A nanobody against an iron-molybdenum cofactor biosynthesis domain protein

The target was a dinitrogenase iron-molybdenum cofactor biosynthesis domain-containing protein from Desulfovibrionaceae, possibly a single domain of it. Its site spanned strands, a helical surface and the adjoining loops.

Target sequence: MSHRLLIPLFNDDVAPRFDLATDVMLVKISSDNKLHERIIVLPQASADDLCALATSDNTHAVICGGIDDEHYQYLVWKGIKILDDVIGPVEKVLAAYKTGKLTAGINFHATPVSFS

Starting nanobody, 126 residues: EVQLVESGGGVVQPGGSLRLSCAASGFTISDYNTYWYRQAAGIERELIASILPNGLRVYVKSVKGRFTISRDNSENTMYLQMNSLRAEDTGLYYCAKYENPQSGYGVDGDLDLLYWGQGTLVTVSS

Predicted starting complex, target first:
Amino acid sequence: MSHRLLIPLFNDDVAPRFDLATDVMLVKISSDNKLHERIIVLPQASADDLCALATSDNTHAVICGGIDDEHYQYLVWKGIKILDDVIGPVEKVLAAYKTGKLTAGINFHATPVSFS
Amino acid sequence: EVQLVESGGGVVQPGGSLRLSCAASGFTISDYNTYWYRQAAGIERELIASILPNGLRVYVKSVKGRFTISRDNSENTMYLQMNSLRAEDTGLYYCAKYENPQSGYGVDGDLDLLYWGQGTLVTVSS
């Protein structure tokens, strides 16, 4: 069964802030688990516009960094799954998503136990 | 009857500009997601830009900063201003609308569910 993801981007990473992203990856995962990706660009950063884009693109899940509660709850109300507070390169994030290992709060840039 | 009629295509040199128009009839253009797609010879149609009912404009990355989508609701017409044209911009340019504004098919919709115009040819050559 195919489904769609929306991933706000910053360079090659998931955008740290949902409300500041202008690059957005739209992903379609086909029933044979192949990815079809497209990067689109918004004219300016807007959490309201990202939410509108998610609903109009028939999005199954949003994978993002930090998102404020108002927009989080809006997406939930629209029946869109949210994996928030994700940090790292979108390539690793998508690999983890495909294997069922992606969870909210995962950090692909974290080093084990670093005190400085 | 739903119709989309593209115009404004032509031959330009690299670095040149063209403005494409898409005259809509049989529906109110501002009620729907509407799109510009292009098709180069031998490849699939590719999304260029979309404008949503609320006026949100989105672009594929390869044209951002060079192309501008716009809409004139009083003329029921969508436009694509193309600047800094390159040889890879050569192709047949289509405007399209999705069948139902509330279906959840947005910027990257299913090509089989779009209504299409006949296209207008843009050729960028020296």

Residues are numbered sequentially along each chain, without an antibody scheme. All structures and binding outcomes were computed, and none was measured.

In the starting model, the binder's CDR2 set L56 against target L42 and D49 and V58 against target I40, while Y59 paired backbones with target V41. From the framework, L47 rested on target R38, K61 and K64 lay against target V41, and K61 formed a salt bridge with target D23. In CDR3, G104 and G106 made backbone hydrogen bonds with target N58 and S56 respectively, V107 met target L53, and D108 formed a salt bridge with target R38. Each step began from the best design so far, called the parent sequence.

The first step, V107G in CDR3, left predicted binding about the same. Removing the valine side chain cost its contact with target L53, and binder D108 lost its salt bridge to target R38. Binder Y105 settled onto target L53 instead, and K61 reached target I39, which may have compensated. The parent sequence stayed.

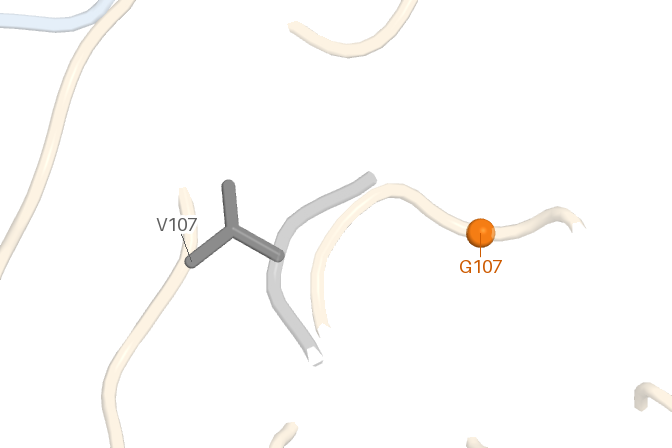
V107G, with the old binder laid onto the new pose, the old side chain gray and the new residue orange; target residues, otherwise blue, are too distant to be drawn. Here and below, any dashes link polar atoms that lie close in one sampled model; some don't hold up in repeat predictions, and the text doesn't count them.

The computed consequence of G104P with D108G, both in CDR3, was roughly preserved binding. Proline, which restricts the backbone and has no amide hydrogen, gave up the hydrogen bond with target N58 and only grazed target D57. Glycine at 108 lost the packing and salt bridge with target R38. The contacts did not explain why these losses were tolerated, and neither substitution was kept.

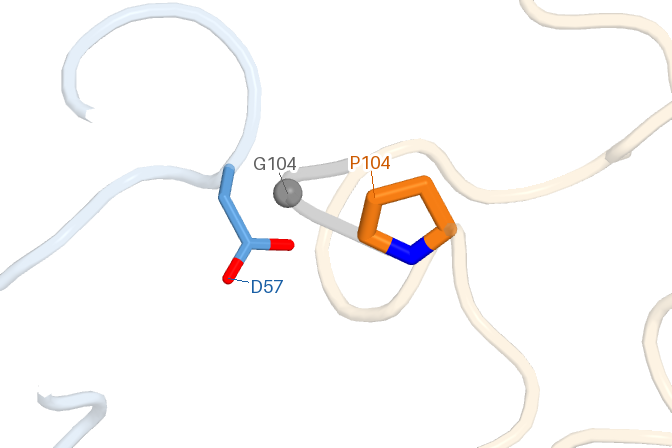
G104P beside target D57, with the old binder laid onto the new pose.

For T34L in CDR1 with R57Q in CDR2, the prediction was improved binding. Binder position 34 had no lasting contact with the target before or after, and glutamine at 57 brushed target V41, L42 and P43 much as arginine had. Leucine may have supported the nanobody's own fold, or a shorter, neutral side chain may have suited that nonpolar patch, but neither substitution could be credited alone. Both entered the parent sequence.

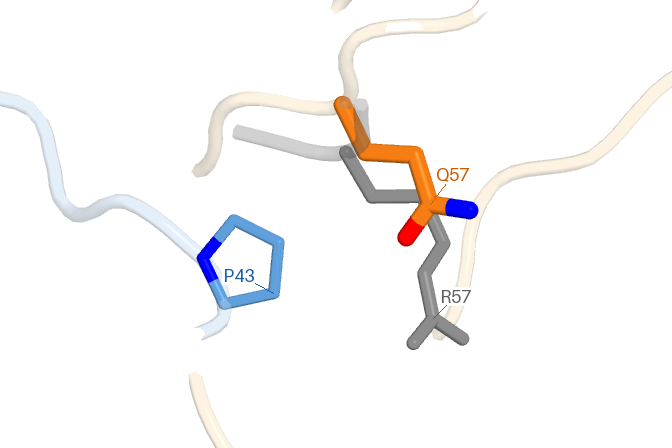
R57Q beside target P43.

In the models, D31L in CDR1 appeared neutral. Neither aspartate nor leucine engaged the target, so the added hydrophobic surface presumably had nothing to bury against. Binder V107 lost a backbone hydrogen bond to target D57 that the parent sequence had, at no evident cost. The substitution was set aside.

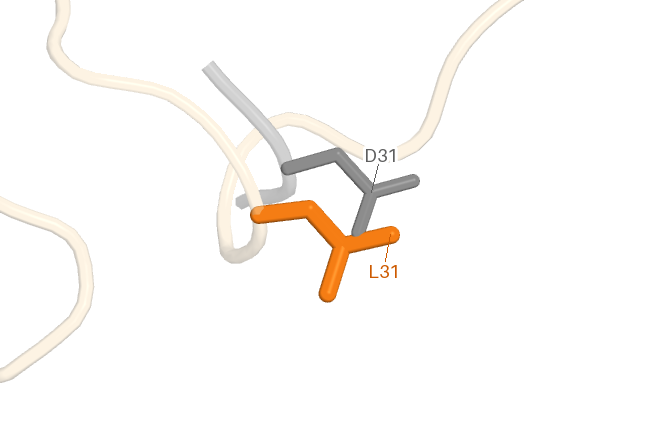
D31L, with no target residue near enough to be drawn.

Against the target, Y105R in CDR3 made for an essentially unchanged binder in the prediction. Tyrosine had skimmed target R4, S56 and D57, and arginine skimmed target S56, D57 and N58. The new positive charge formed no salt bridge with the nearby aspartate, and the parent sequence kept its tyrosine.

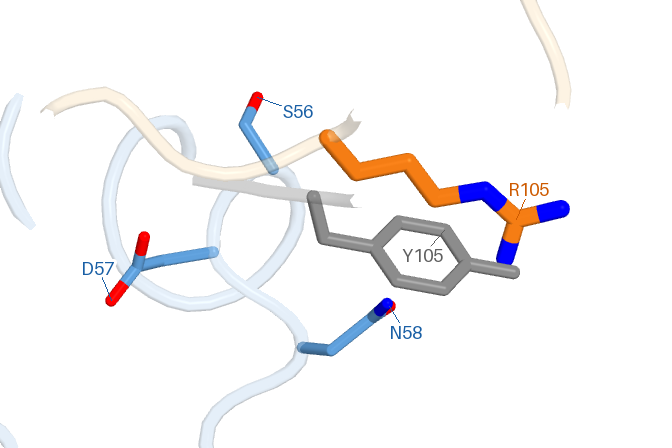
Y105R with target S56, D57 and N58.

The predicted consequence of V58I in CDR2 with V107D in CDR3 was greatly weakened binding. Isoleucine held on to target I40 and reached target L53, while aspartate at 107 lost the valine's contact with that leucine and its backbone hydrogen bond to target D57. The pose shifted. Binder N33 gained a hydrogen bond to target S56 and L56 met target P43, but G106 lost its bond to target S56 and D108 came away from target R38. A charge facing a leucine and extra bulk at 58 were both plausible causes, and the pair was dropped.

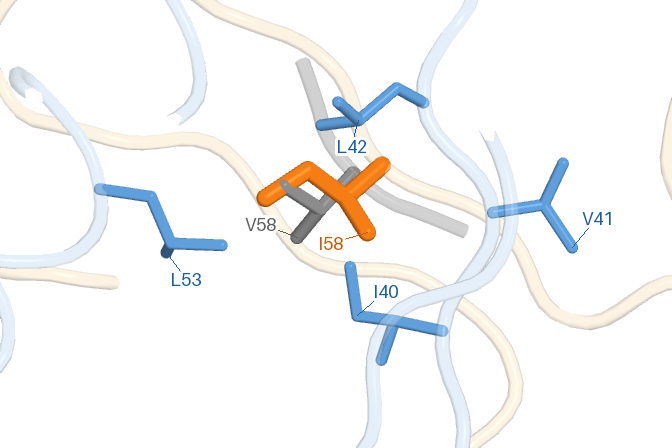
V58I with target I40, V41, L42 and L53.

For V58H alone, computed binding fell far below that of the parent sequence. Valine had sat against target I40, whereas the histidine variant could not be placed reliably, so its contacts were unknown. A larger, polar ring probably suited this aliphatic surface poorly. Valine stayed.

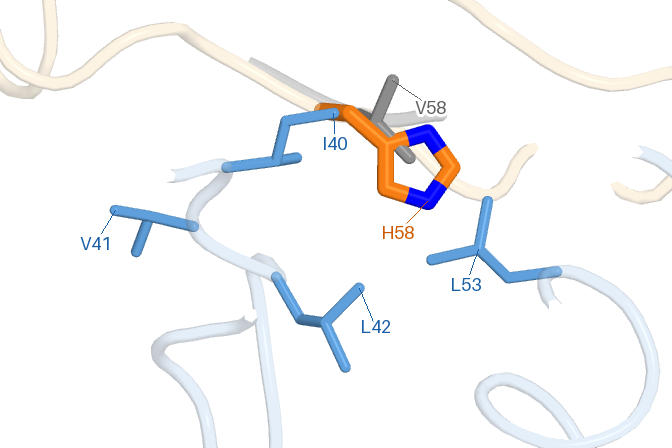
V58H with target I40, V41, L42 and L53.

According to the models, V58M appeared to compromise binding. Methionine kept the contact with target I40 and extended to target L53. In CDR3, G106 traded its backbone bond with target S56 for one with target D57, and D108 no longer lay against target R38. As in the isoleucine variant, a longer reach from position 58 coincided with a disturbed CDR3, suggesting that there was little room even for a hydrophobic addition. It was not kept.

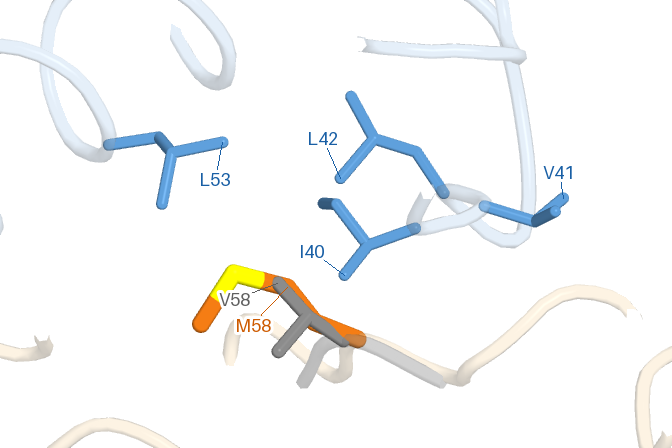
V58M with target I40, V41, L42 and L53.

Y105E made for a better predicted binder. Where tyrosine had only brushed target R4, S56 and D57, the glutamate residue made a backbone hydrogen bond with target N58. Binder G106 lost its bond to target S56, but V107 settled against target S56 and D57, and D108 added a salt bridge with target R4. Glutamate formed no salt bridge itself, so the benefit seemed to come from reseating the loop. Y105E joined T34L and R57Q in the parent sequence.

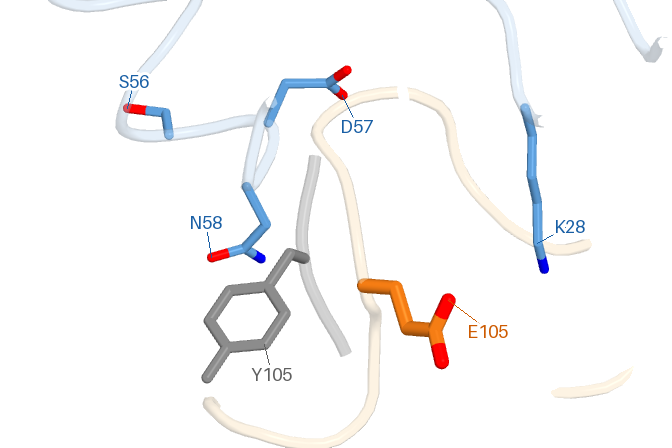
Y105E with target K28, S56, D57 and N58.

The modelled consequence of L56I in CDR2 was weakened binding. In this parent sequence, leucine lay on target D49 and L53, while isoleucine lay on target D49 and A52. Binder V107 also left target S56 and picked up target L26. The isomers are equal in size, which suggested that branching nearer the backbone fitted the helix less well. Leucine was retained.

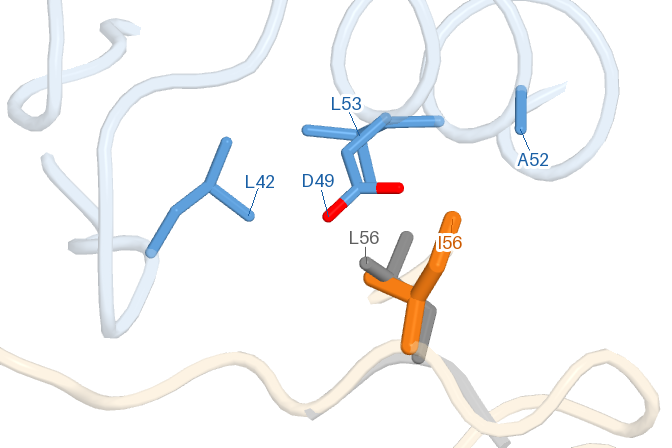
L56I with target L42, D49, A52 and L53.

With N54G in CDR2, predicted binding dropped relative to the parent sequence. Asparagine had made only glancing contact with target A52 and S56, and glycine made none that persisted. The larger changes were in CDR3, where E105 lost its bond to target N58 and V107 its packing against target S56 and D57. Asparagine may have helped position that loop indirectly, or glycine may have loosened CDR2. The substitution was discarded.

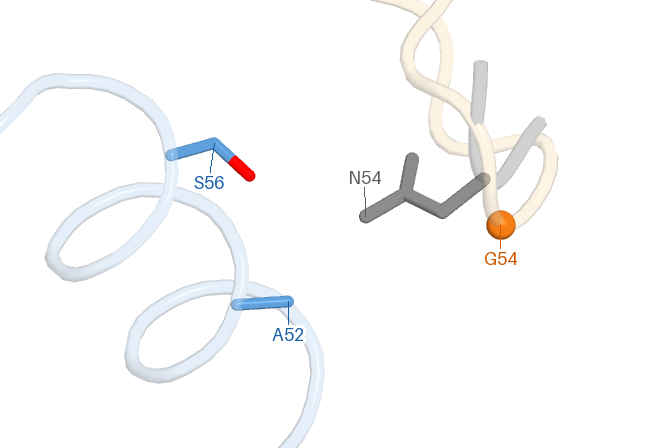
N54G with target A52 and S56.

In the calculations, Y59G in CDR2 with E105Q in CDR3 appeared to compromise binding severely. Glycine kept the backbone pairing with target V41, which needs no side chain. Glutamine lost the hydrogen bond to target N58 and sat loosely by target S56, D57 and N58. Binder V107 exchanged target S56 for target L26, and D108 lost its salt bridge with target R4, although it also escaped the like charge of target D57. Either the missing aromatic ring or the missing negative charge could have been responsible, and neither change was kept.

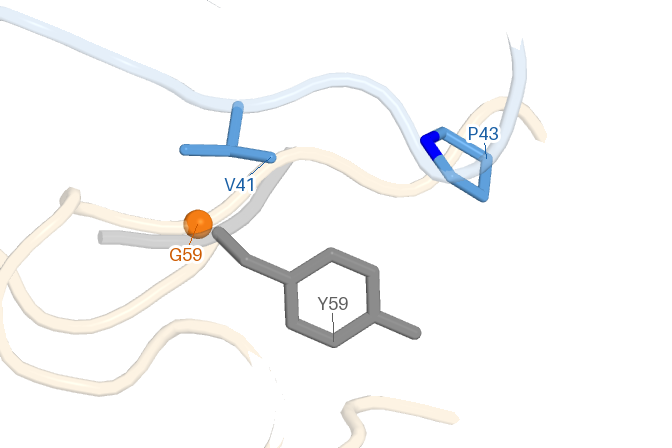
Y59G with target V41 and P43.

L56W with E105R made for a far worse binder in the prediction. Tryptophan stayed on target D49 but left target L53 for target L42 and P43. Arginine lost the bond to target N58 and merely grazed target S56. Binder K61 gained packing against target D23 and a backbone bond with target I39, while V107 lost its packing on target S56 and D57 and D108 its salt bridge with target R4. That bridge had also gone in the glutamine variant, hinting that it depended on E105, though the bulky tryptophan may have shared the blame. The parent sequence stood.

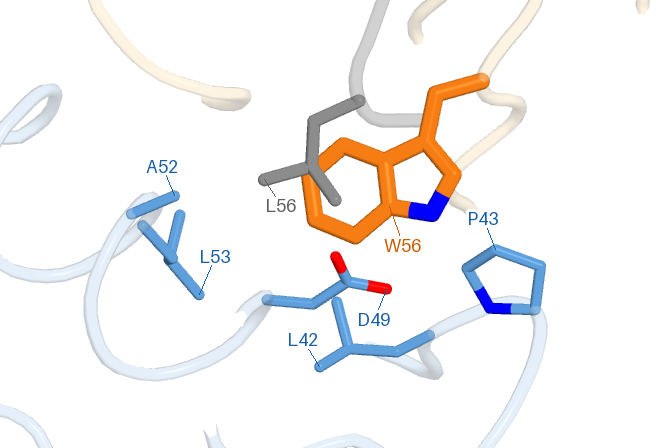
L56W with target L42, P43, D49, A52 and L53.

The expected consequence of Q57R with D108G was weaker binding. Glutamine had by now come to rest on target P43, whereas arginine only brushed target V41, L42 and P43. Glycine removed the salt bridges with target R4 and R38 and the packing on the latter, along with the like charge near target D57. Binder E105 also lost its bond to target N58. D108G had been tolerated earlier alongside G104P, so the aspartate may have mattered more in the reseated loop, or the reversion at 57 may have caused the drop. The pair was rejected.

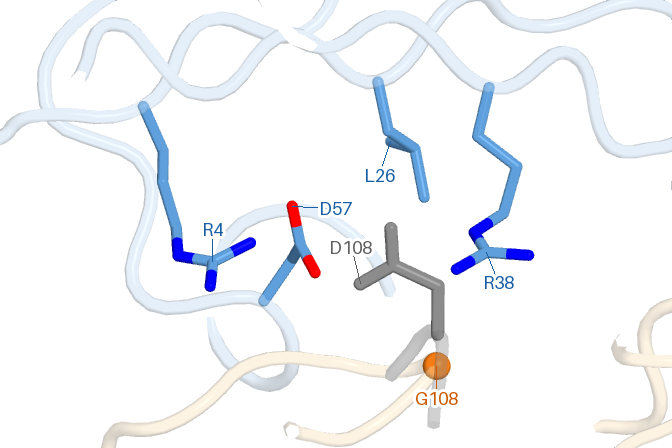
D108G with target R4, L26, R38 and D57.

For L113I in CDR3, the prediction was weaker binding than in the parent sequence. Neither residue held a contact with the target, so the interface offered no explanation. An effect on the loop's own shape was possible, and leucine stayed.

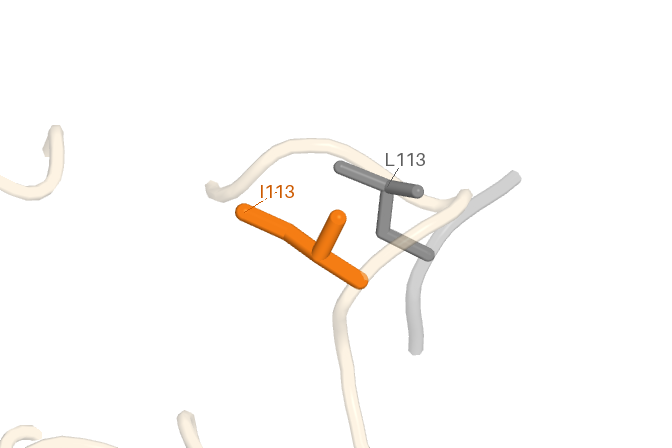
L113I, with no target residue near enough to be drawn.

The best design overall carried T34L, R57Q and Y105E. It was predicted to bind far better than the starting nanobody, and its interface was modelled with confidence.

Final sequence: EVQLVESGGGVVQPGGSLRLSCAASGFTISDYNLYWYRQAAGIERELIASILPNGLQVYVKSVKGRFTISRDNSENTMYLQMNSLRAEDTGLYYCAKYENPQSGEGVDGDLDLLYWGQGTLVTVSS

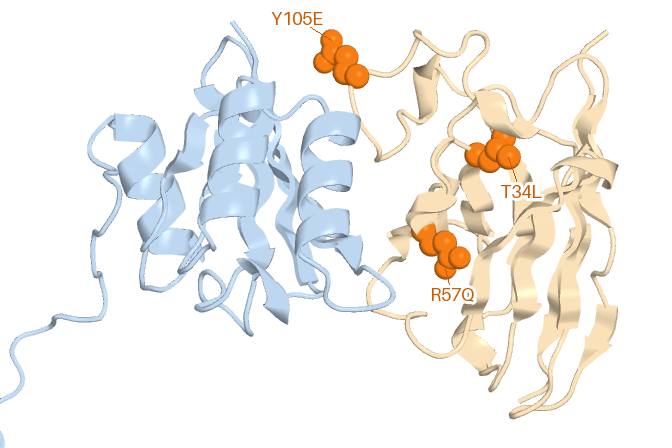
The whole final complex, with the target pale blue, the binder pale orange and the side chains changed by T34L, R57Q and Y105E as orange spheres.

The predictions favored a binder with closely fitted aliphatic side chains in CDR2, namely leucine at 56 against target D49 and L53 and valine at 58 against target I40. Around them, Q57 rested on target P43, Y59 paired backbones with target V41, and framework L47, K61 and K64 covered target R38, D23 and V41. In CDR3 they favored glutamate at 105 by target N58, valine at 107 against target L53, S56 and D57, and aspartate at 108 to meet target R4 and R38. Binder L34 and Q57 were supported only as a pair, and N54 and L113 were worth keeping despite little or no direct contact. The clearest things to avoid were histidine or methionine at 58 and isoleucine at 56. V58I with V107D, Y59G with E105Q, and L56W with E105R were all strongly disfavored, although the share of each substitution remained unresolved.